A minibinder for the JAB domain-containing protein of Arenimonas malthae

Our target today is the JAB domain-containing protein from Arenimonas malthae, and the binder is a small protein of 63 residues.

Target sequence: MPGVRALIGHLPRSLGRVLFEPRITAVVDTHRQVTATAPEAGGILLGFRRPPHLHVADLTEPLPTDERTRMWFHRNQNGHAQAALRHWERTNRTGDYLGEWHTHPEDWPNPSGKDLREWRMLLLEQRRPLVFLIVGIKGRWVGVGSGSAIAPIECVEVD

Starting binder sequence: MIKIEDLSEDSLEDIVDLLQENPNMKKAIAAYFGISPEDVKKIFRLYEDSGGDFKNLYIKVKK

Modelled complex:
Amino acid sequence: MPGVRALIGHLPRSLGRVLFEPRITAVVDTHRQVTATAPEAGGILLGFRRPPHLHVADLTEPLPTDERTRMWFHRNQNGHAQAALRHWERTNRTGDYLGEWHTHPEDWPNPSGKDLREWRMLLLEQRRPLVFLIVGIKGRWVGVGSGSAIAPIECVEVD
Amino acid sequence: MIKIEDLSEDSLEDIVDLLQENPNMKKAIAAYFGISPEDVKKIFRLYEDSGGDFKNLYIKVKK
Repeated sequence: MPGVRALIGHLPRSLGRVLFEPRITAVVDTHRQVTATAPEAGGILLGFRRPPHLHVADLTEPLPTDERTRMWFHRNQNGHAQAALRHWERTNRTGDYLGEWHTHPEDWPNPSGKDLREWRMLLLEQRRPLVFLIVGIKGRWVGVGSGSAIAPIECVEVD
Repeated sequence: MIKIEDLSEDSLEDIVDLLQENPNMKKAIAAYFGISPEDVKKIFRLYEDSGGDFKNLYIKVKK
């Protein structure tokens, strides 16, 4: 598919990599806040843990029950949790929750202090590495969290 | 670049499965596992030559 590329990043202090399938980037990019009133979008990232690698194969998108403003996205747990359960069932109980994504209204996003605090809480609850994706108007920010540490990772697009 | 004989059995199976599910992702699969696209093709050919049997694939990869 022309213009649809996978995204691959290197996990810090590891031989592992993260793969985002082309569908993931294609979908999240449609949510870029390109108009003055576009609300923040977000969802969860789903896929597989293939040690030492992570593989993002699916995602959720905003649901009607989610709370959204131009500057804020709050995910309703029920709908997204049911989507995670369906993914797990569909993948013969091998799929997993891998993290979350959301949009920022600026061109070249970086996580806010609020983002980092919320992600640290997720890492404490999940006790496993998580991947975080922020989609701006022009660029994306990708990071990985493990334990109490969250670090950006450089990603490349691959055909 | 990792040599295919150094890939774990799990990685070999994952490569085969990912390529079957995503035939157009050979380059991405190669980059993800740290091998060449030619090696992805070679692994898949060996899998087919093995009759779709991962045990035989492992043997053929080791030569």

Everything I show you, structures and effects alike, comes out of a structure prediction model; nobody has measured binding here.

The first step is M to N at position 25, in a loop of the binder. In the starting design, which is our first baseline, M25 packs against L19 and P22 of the target. When you put this substitution into the binder, predicted affinity for the target falls, and by a large margin. The model no longer places residue 25 with any confidence. A likely reason is polarity: M is greasy and suits L19 and P22, while N is polar and offers them little. The baseline stays as it was.

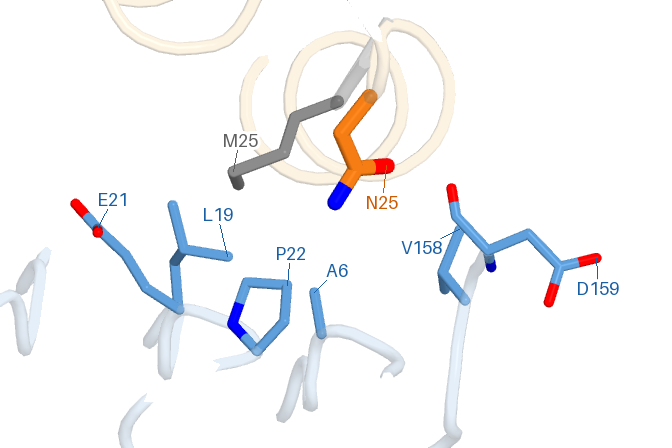
M to N at position 25, laid onto the earlier design's pose, with the old side chain in gray, the new one in orange and target residues including L19, E21 and P22 in blue. Each close-up shows one of several predicted models, with close polar atoms joined by dashes; the text follows the consensus of the predictions, so the two can differ.

The next step moves to the first helix of the binder: L to K at position 18. In the baseline, L18 makes only light contact with R50 and H55 of the target. The annotation for this substitution is a large predicted decline in affinity from the baseline. K18 has no position the model trusts. The probable cause is that a nonpolar side chain has given way to a charged one, and its charge has the same sign as that of R50 nearby. We keep L18.

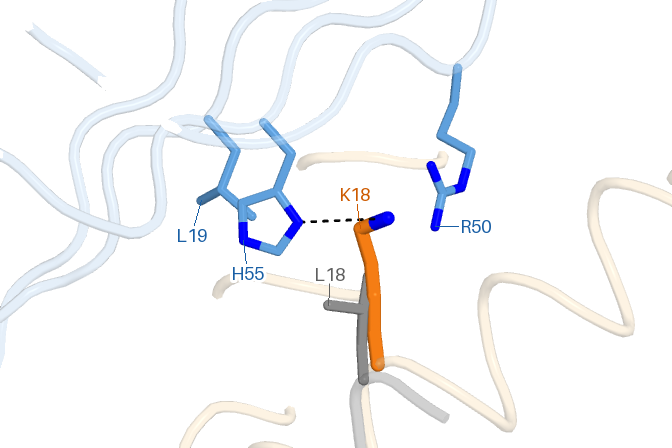
L to K at position 18, with target residues L19, R50 and H55.

Now to the second helix, and Y to N at position 32. Y32 has the broadest contact in the starting interface. It lies against R17, V18, L19, H53, L54 and H55 of the target, and its side chain hydrogen-bonds to the backbone of L54. Note on this step: predicted binding goes down, and far down. The model cannot settle on a place for N32. My inference is that a small polar side chain cannot replace an aromatic ring across so wide a surface. Y32 stays in the baseline.

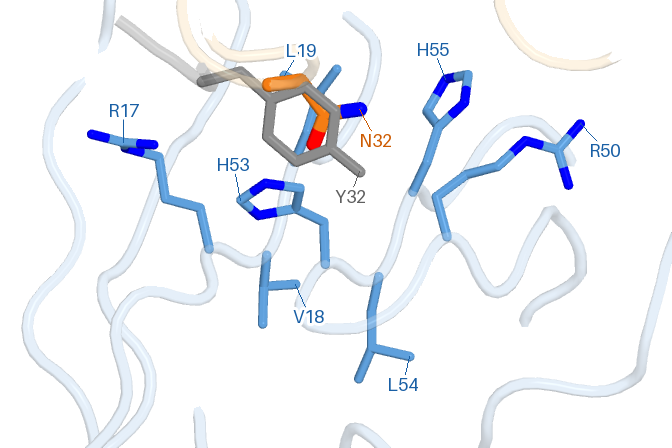
Y to N at position 32, with target residues R17, V18, L19, R50, H53, L54 and H55.

We stay at the same residue for Y to P at position 32. The baseline contacts are those you have just heard: the ring against six target residues, and the hydrogen bond to the backbone of L54. For engagement of the target, the predicted outcome is a loss, and a large one. P32 is not placed reliably either. P is nonpolar, so polarity cannot be the whole story; the missing aromatic ring is the explanation that fits both N and P. The baseline is unchanged.

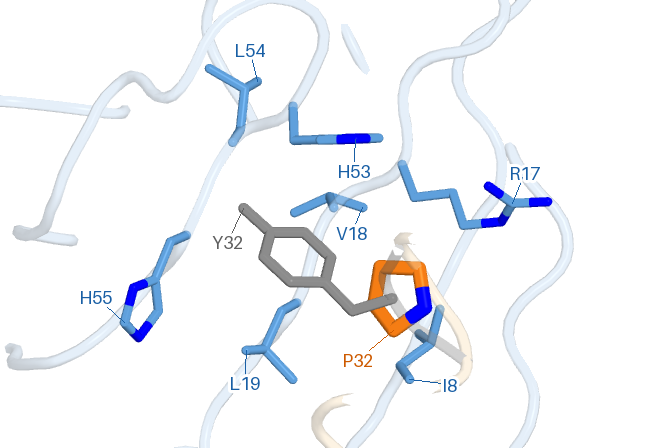
Y to P at position 32, laid onto the earlier design's pose, with target residues I8, R17, V18, L19, H53, L54 and H55.

This step carries two neighboring substitutions in helix 2: A to W at position 31 and Y to V at position 32. A31 makes a hydrogen bond from its backbone to R17 of the target, and Y32 has the broad contact already described. The predicted outcome is a large loss of binding to the target. Neither W31 nor V32 gets a dependable position. V32 lacks the ring, which would fit what we saw with N and P, but W31 is a much bulkier residue than A, and the pair cannot be pulled apart. Both original residues remain.

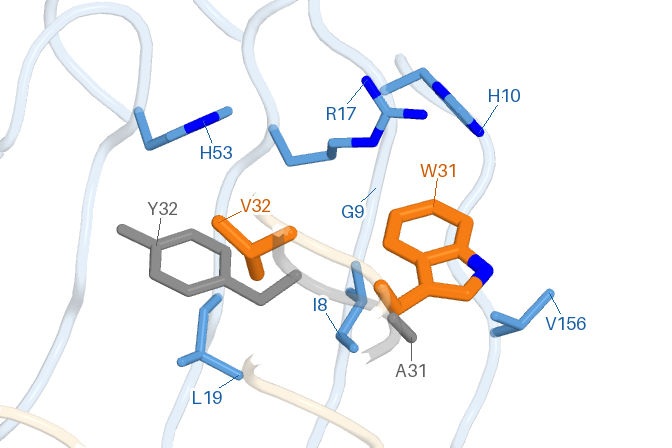
Y to V at position 32 and A to W at position 31, with target residues I8, G9, H10, R17, L19, H53 and V156.

Another pair in helix 2: K to L at position 27 and A to G at position 31. K27 lightly touches V158 and D159 of the target, while A31 has its backbone hydrogen bond to R17. When you put these two into the binder, predicted affinity for the target falls steeply. The model is unsure where either new residue goes. One plausible contribution is charge, since L27 gives up the positive charge that K27 holds near the negative D159. How much belongs to G31 we cannot say. The baseline does not move.

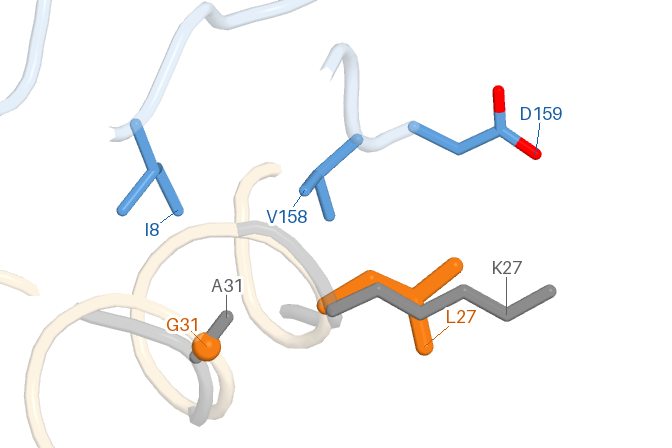
A to G at position 31 and K to L at position 27, with target residues I8, V158 and D159.

Position 27 returns in the next step with K to Q, together with Y to N at position 32. K27 is the light contact beside V158 and D159; Y32 is the broad aromatic one. The annotation is a large decline in predicted affinity from the baseline. No trustworthy placement emerges for Q27 or N32. N at position 32 was already strongly unfavorable in the predictions when tried alone, so that loss may account for much of this one, and the pair tells us little about Q27. We carry on with K27 and Y32.

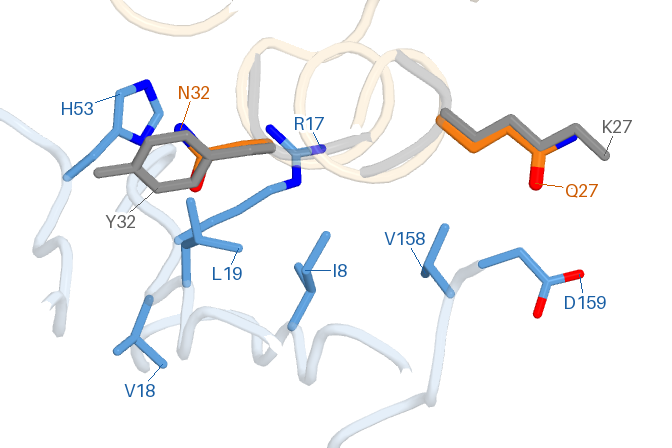
Y to N at position 32 and K to Q at position 27, laid onto the earlier design's pose, with target residues I8, R17, V18, L19, H53, V158 and D159.

Here is position 27 by itself: K to G. The baseline residue is the same K27, lightly touching V158 and D159. Note on this substitution: predicted binding goes down, a clear drop, though not one of the large ones. G27 is not confidently positioned. G has no side chain to speak of, so the positive charge near D159 is gone, and that is a reasonable guess at the cause. K27 stays.

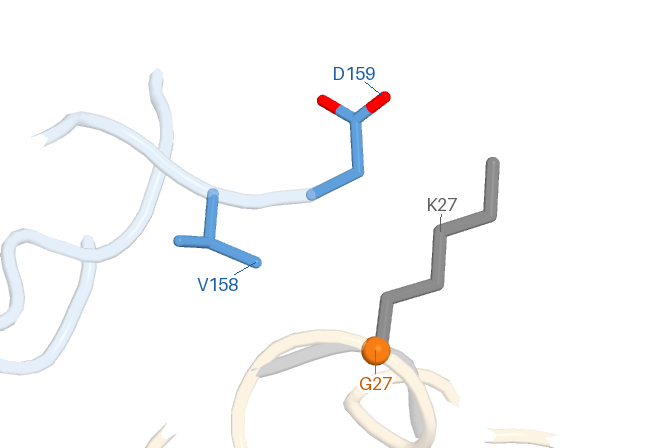
K to G at position 27, with target residues V158 and D159.

Back to position 32, this time with Y to F. That removes one hydroxyl group and leaves the ring. Y32, remember, packs against R17, V18, L19, H53, L54 and H55, and hydrogen-bonds to the backbone of L54. For engagement of the target, the predicted outcome is an improvement, and a large one. F32 keeps the packing on all six target residues and gives up the hydrogen bond. Perhaps the hydroxyl is costly to bury beside nonpolar residues such as V18, L19 and L54, and the bond does not repay that cost. F32 joins the baseline.

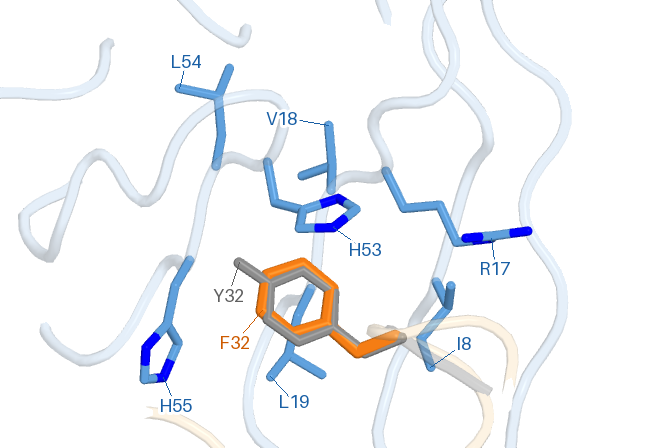
Y to F at position 32, with target residues I8, R17, V18, L19, H53, L54 and H55.

From the new baseline, the next step pairs L to E at position 18, in helix 1, with A to M at position 28, in helix 2. L18 now packs against H55 of the target. A28 sits lightly near A6, I8, L19, V158 and D159. The predicted outcome is a large loss of binding to the target. The model commits to no position for E18 or M28. E, like K before it, puts a charge where a nonpolar side chain was, which may be part of the trouble; the share due to M28 is unknown. The baseline keeps L18 and A28.

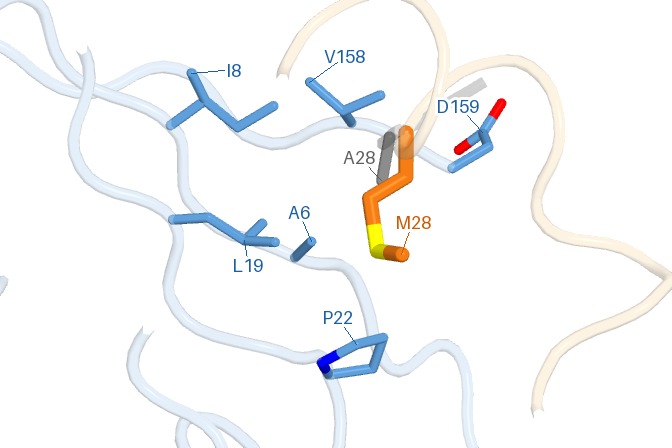
A to M at position 28, with target residues A6, I8, L19, P22, V158 and D159.

Two neighbors again: A to V at position 31 and F to Y at position 32. A31 now lightly touches I8, R17 and V158, and F32 has its broad packing. When you put both into the binder, predicted affinity for the target falls, plainly rather than drastically. On paper the contacts look richer. V31 packs on I8 and V158, with a backbone hydrogen bond to R17, and Y32 regains its bond to the backbone of L54. The returning hydroxyl could be the cost, as the previous change at position 32 suggests, but V31 may contribute too. A31 and F32 are retained.

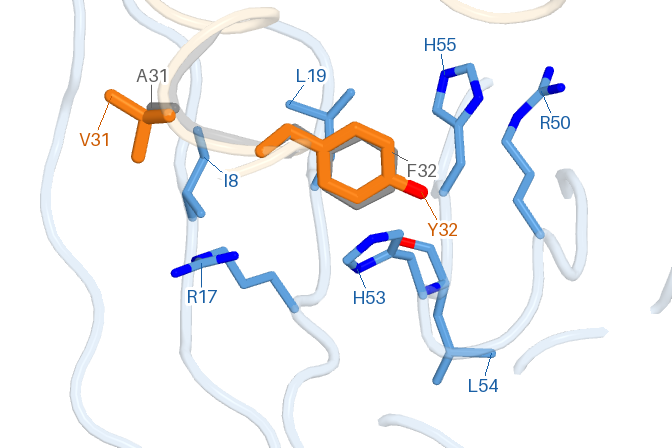
F to Y at position 32 and A to V at position 31, with target residues I8, R17, L19, R50, H53, L54 and H55.

The following step changes two adjacent aromatics: F to Q at position 32 and F to S at position 33. F32 covers its six target residues, and F33 packs on H53. The annotation is a large decline in predicted affinity from the baseline. Neither Q32 nor S33 finds a confident position. Two aromatic rings have been exchanged for polar side chains, and the loss of that nonpolar surface is the likely reason. It does not tell us how much F33 matters alone. The baseline stands.

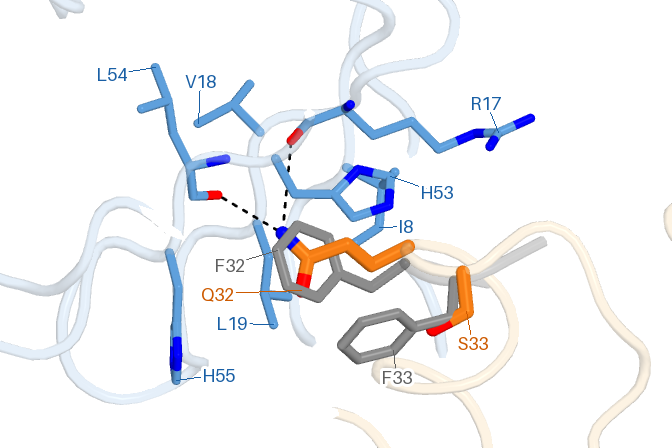
F to Q at position 32 and F to S at position 33, with target residues I8, R17, V18, L19, H53, L54 and H55.

Now N to V at position 22, in a loop, comes with A to L at position 28. N22 grazes E21 of the target, and A28 has its light contacts with A6, I8, L19, V158 and D159. Note on the pair: predicted binding goes down, by a wide margin. L28 does pack on A6, I8, L19 and V158, but V22 has no lasting contact with the target, and M25 of the binder loses its packing on L19. It may be that the larger side chain at position 28 gains its own contacts at a neighbor's expense, though V22 could be involved. We return to N22 and A28.

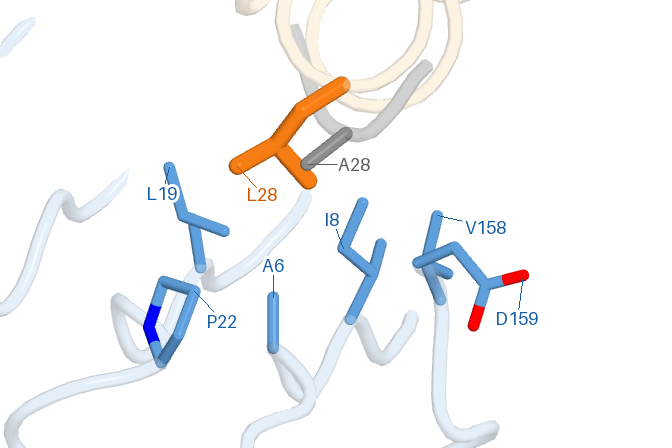
A to L at position 28, with target residues A6, I8, L19, P22, V158 and D159.

The next pair is L to I at position 18, in helix 1, and G to D at position 34, in the loop after helix 2. L18 packs on H55, and G34 just touches R17 of the target. For engagement of the target, the predicted outcome is an improvement, of clear but moderate size. I18 packs on both R50 and H55. D34 packs on R17 and forms a salt bridge with it, and that pairing of opposite charges is an attractive explanation. Still, the two arrived together, so neither can claim the gain. Both enter the baseline.

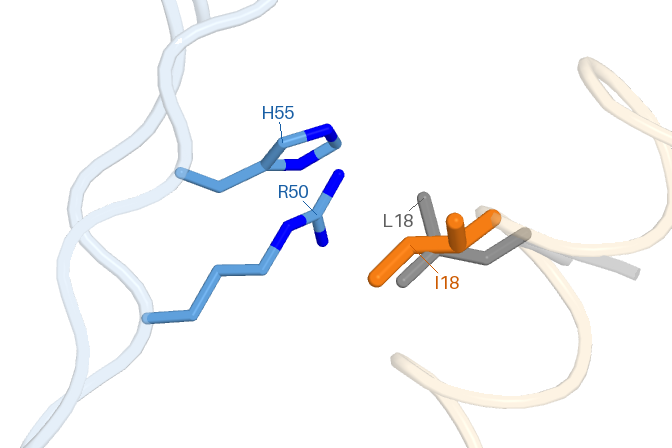
L to I at position 18, with target residues R50 and H55.

On that baseline, we have K to F at position 27 with A to P at position 31. K27 lightly touches V158 and D159; A31 lightly touches I8, R17 and V158. The predicted outcome is a large loss of binding to the target. Yet F27 packs on A6, P22, V158 and D159, while P31 packs on I8 and makes a backbone hydrogen bond to R17. The listed contacts therefore do not explain the result. The lost positive charge near D159 is one candidate. K27 and A31 stay in place.

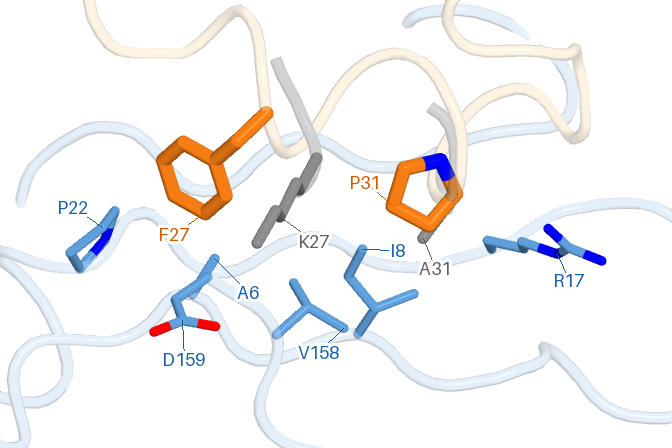
K to F at position 27 and A to P at position 31, with target residues A6, I8, R17, P22, V158 and D159.

This step combines I to S at position 18 with F to Y at position 32. I18 packs on R50 and H55. F32 has its six packing partners, R17, V18, L19, H53, L54 and H55, plus a hydrogen bond from its own backbone to R17. When you put the two into the binder, predicted affinity for the target falls sharply. S18 and Y32 are both left without a confident position. S is small and polar where I was bulky and nonpolar, a likely part of the loss, with the added hydroxyl at position 32 perhaps another. The baseline is kept.

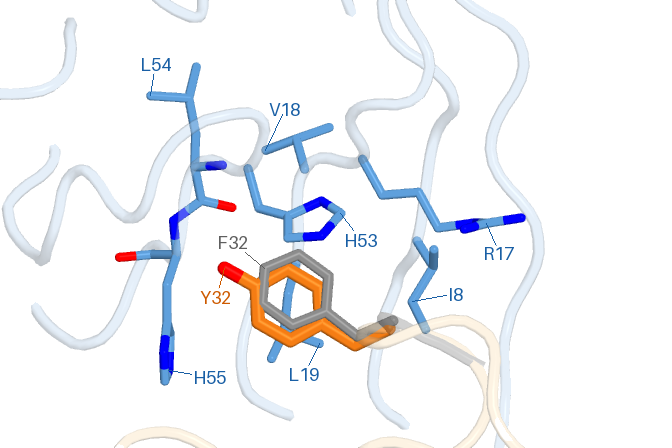
F to Y at position 32, with target residues I8, R17, V18, L19, H53, L54 and H55.

That baseline is the best design overall. It differs from the start by L to I at position 18, Y to F at position 32 and G to D at position 34, and its predicted affinity is far better than the starting design's.

Final binder sequence: MIKIEDLSEDSLEDIVDILQENPNMKKAIAAFFDISPEDVKKIFRLYEDSGGDFKNLYIKVKK

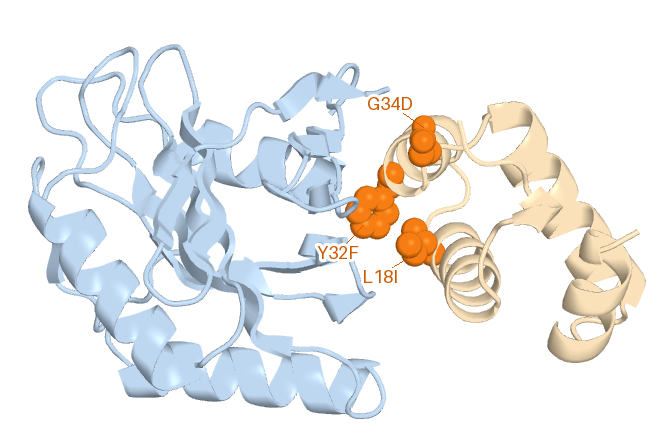
The whole final complex, with the target in pale blue, the binder in pale orange and the side chains that differ from the start as orange spheres.

So what does this target want from a binder? The predictions put position 32 at the center. They favor an aromatic side chain there, and F over Y; N, P, V and Q all went with large predicted losses, though only N and P were tested there alone. Beside it, F33 packs on H53, but it was changed only together with F32, so its own weight is open.

At position 18, next to R50 and H55, they favor a nonpolar side chain. K was strongly unfavorable by itself, and E and S were unfavorable in company. I is in the best design, though its gain is shared with D34. At position 25, M suits L19 and P22, and polar N does not.

Charge matters around the edges. D14, never changed, pairs with R50, and D34 pairs with R17. At position 27, near D159, keep K: every replacement was predicted to be worse, although only G was tested alone.

Finally, be careful with the small residues A28 and A31. Each larger side chain tried there, and G at position 31, came with a predicted loss, always alongside another substitution, so treat that as a caution and not a rule. And don't judge a design by its contacts alone: several changes here added contacts and were still predicted to bind less well.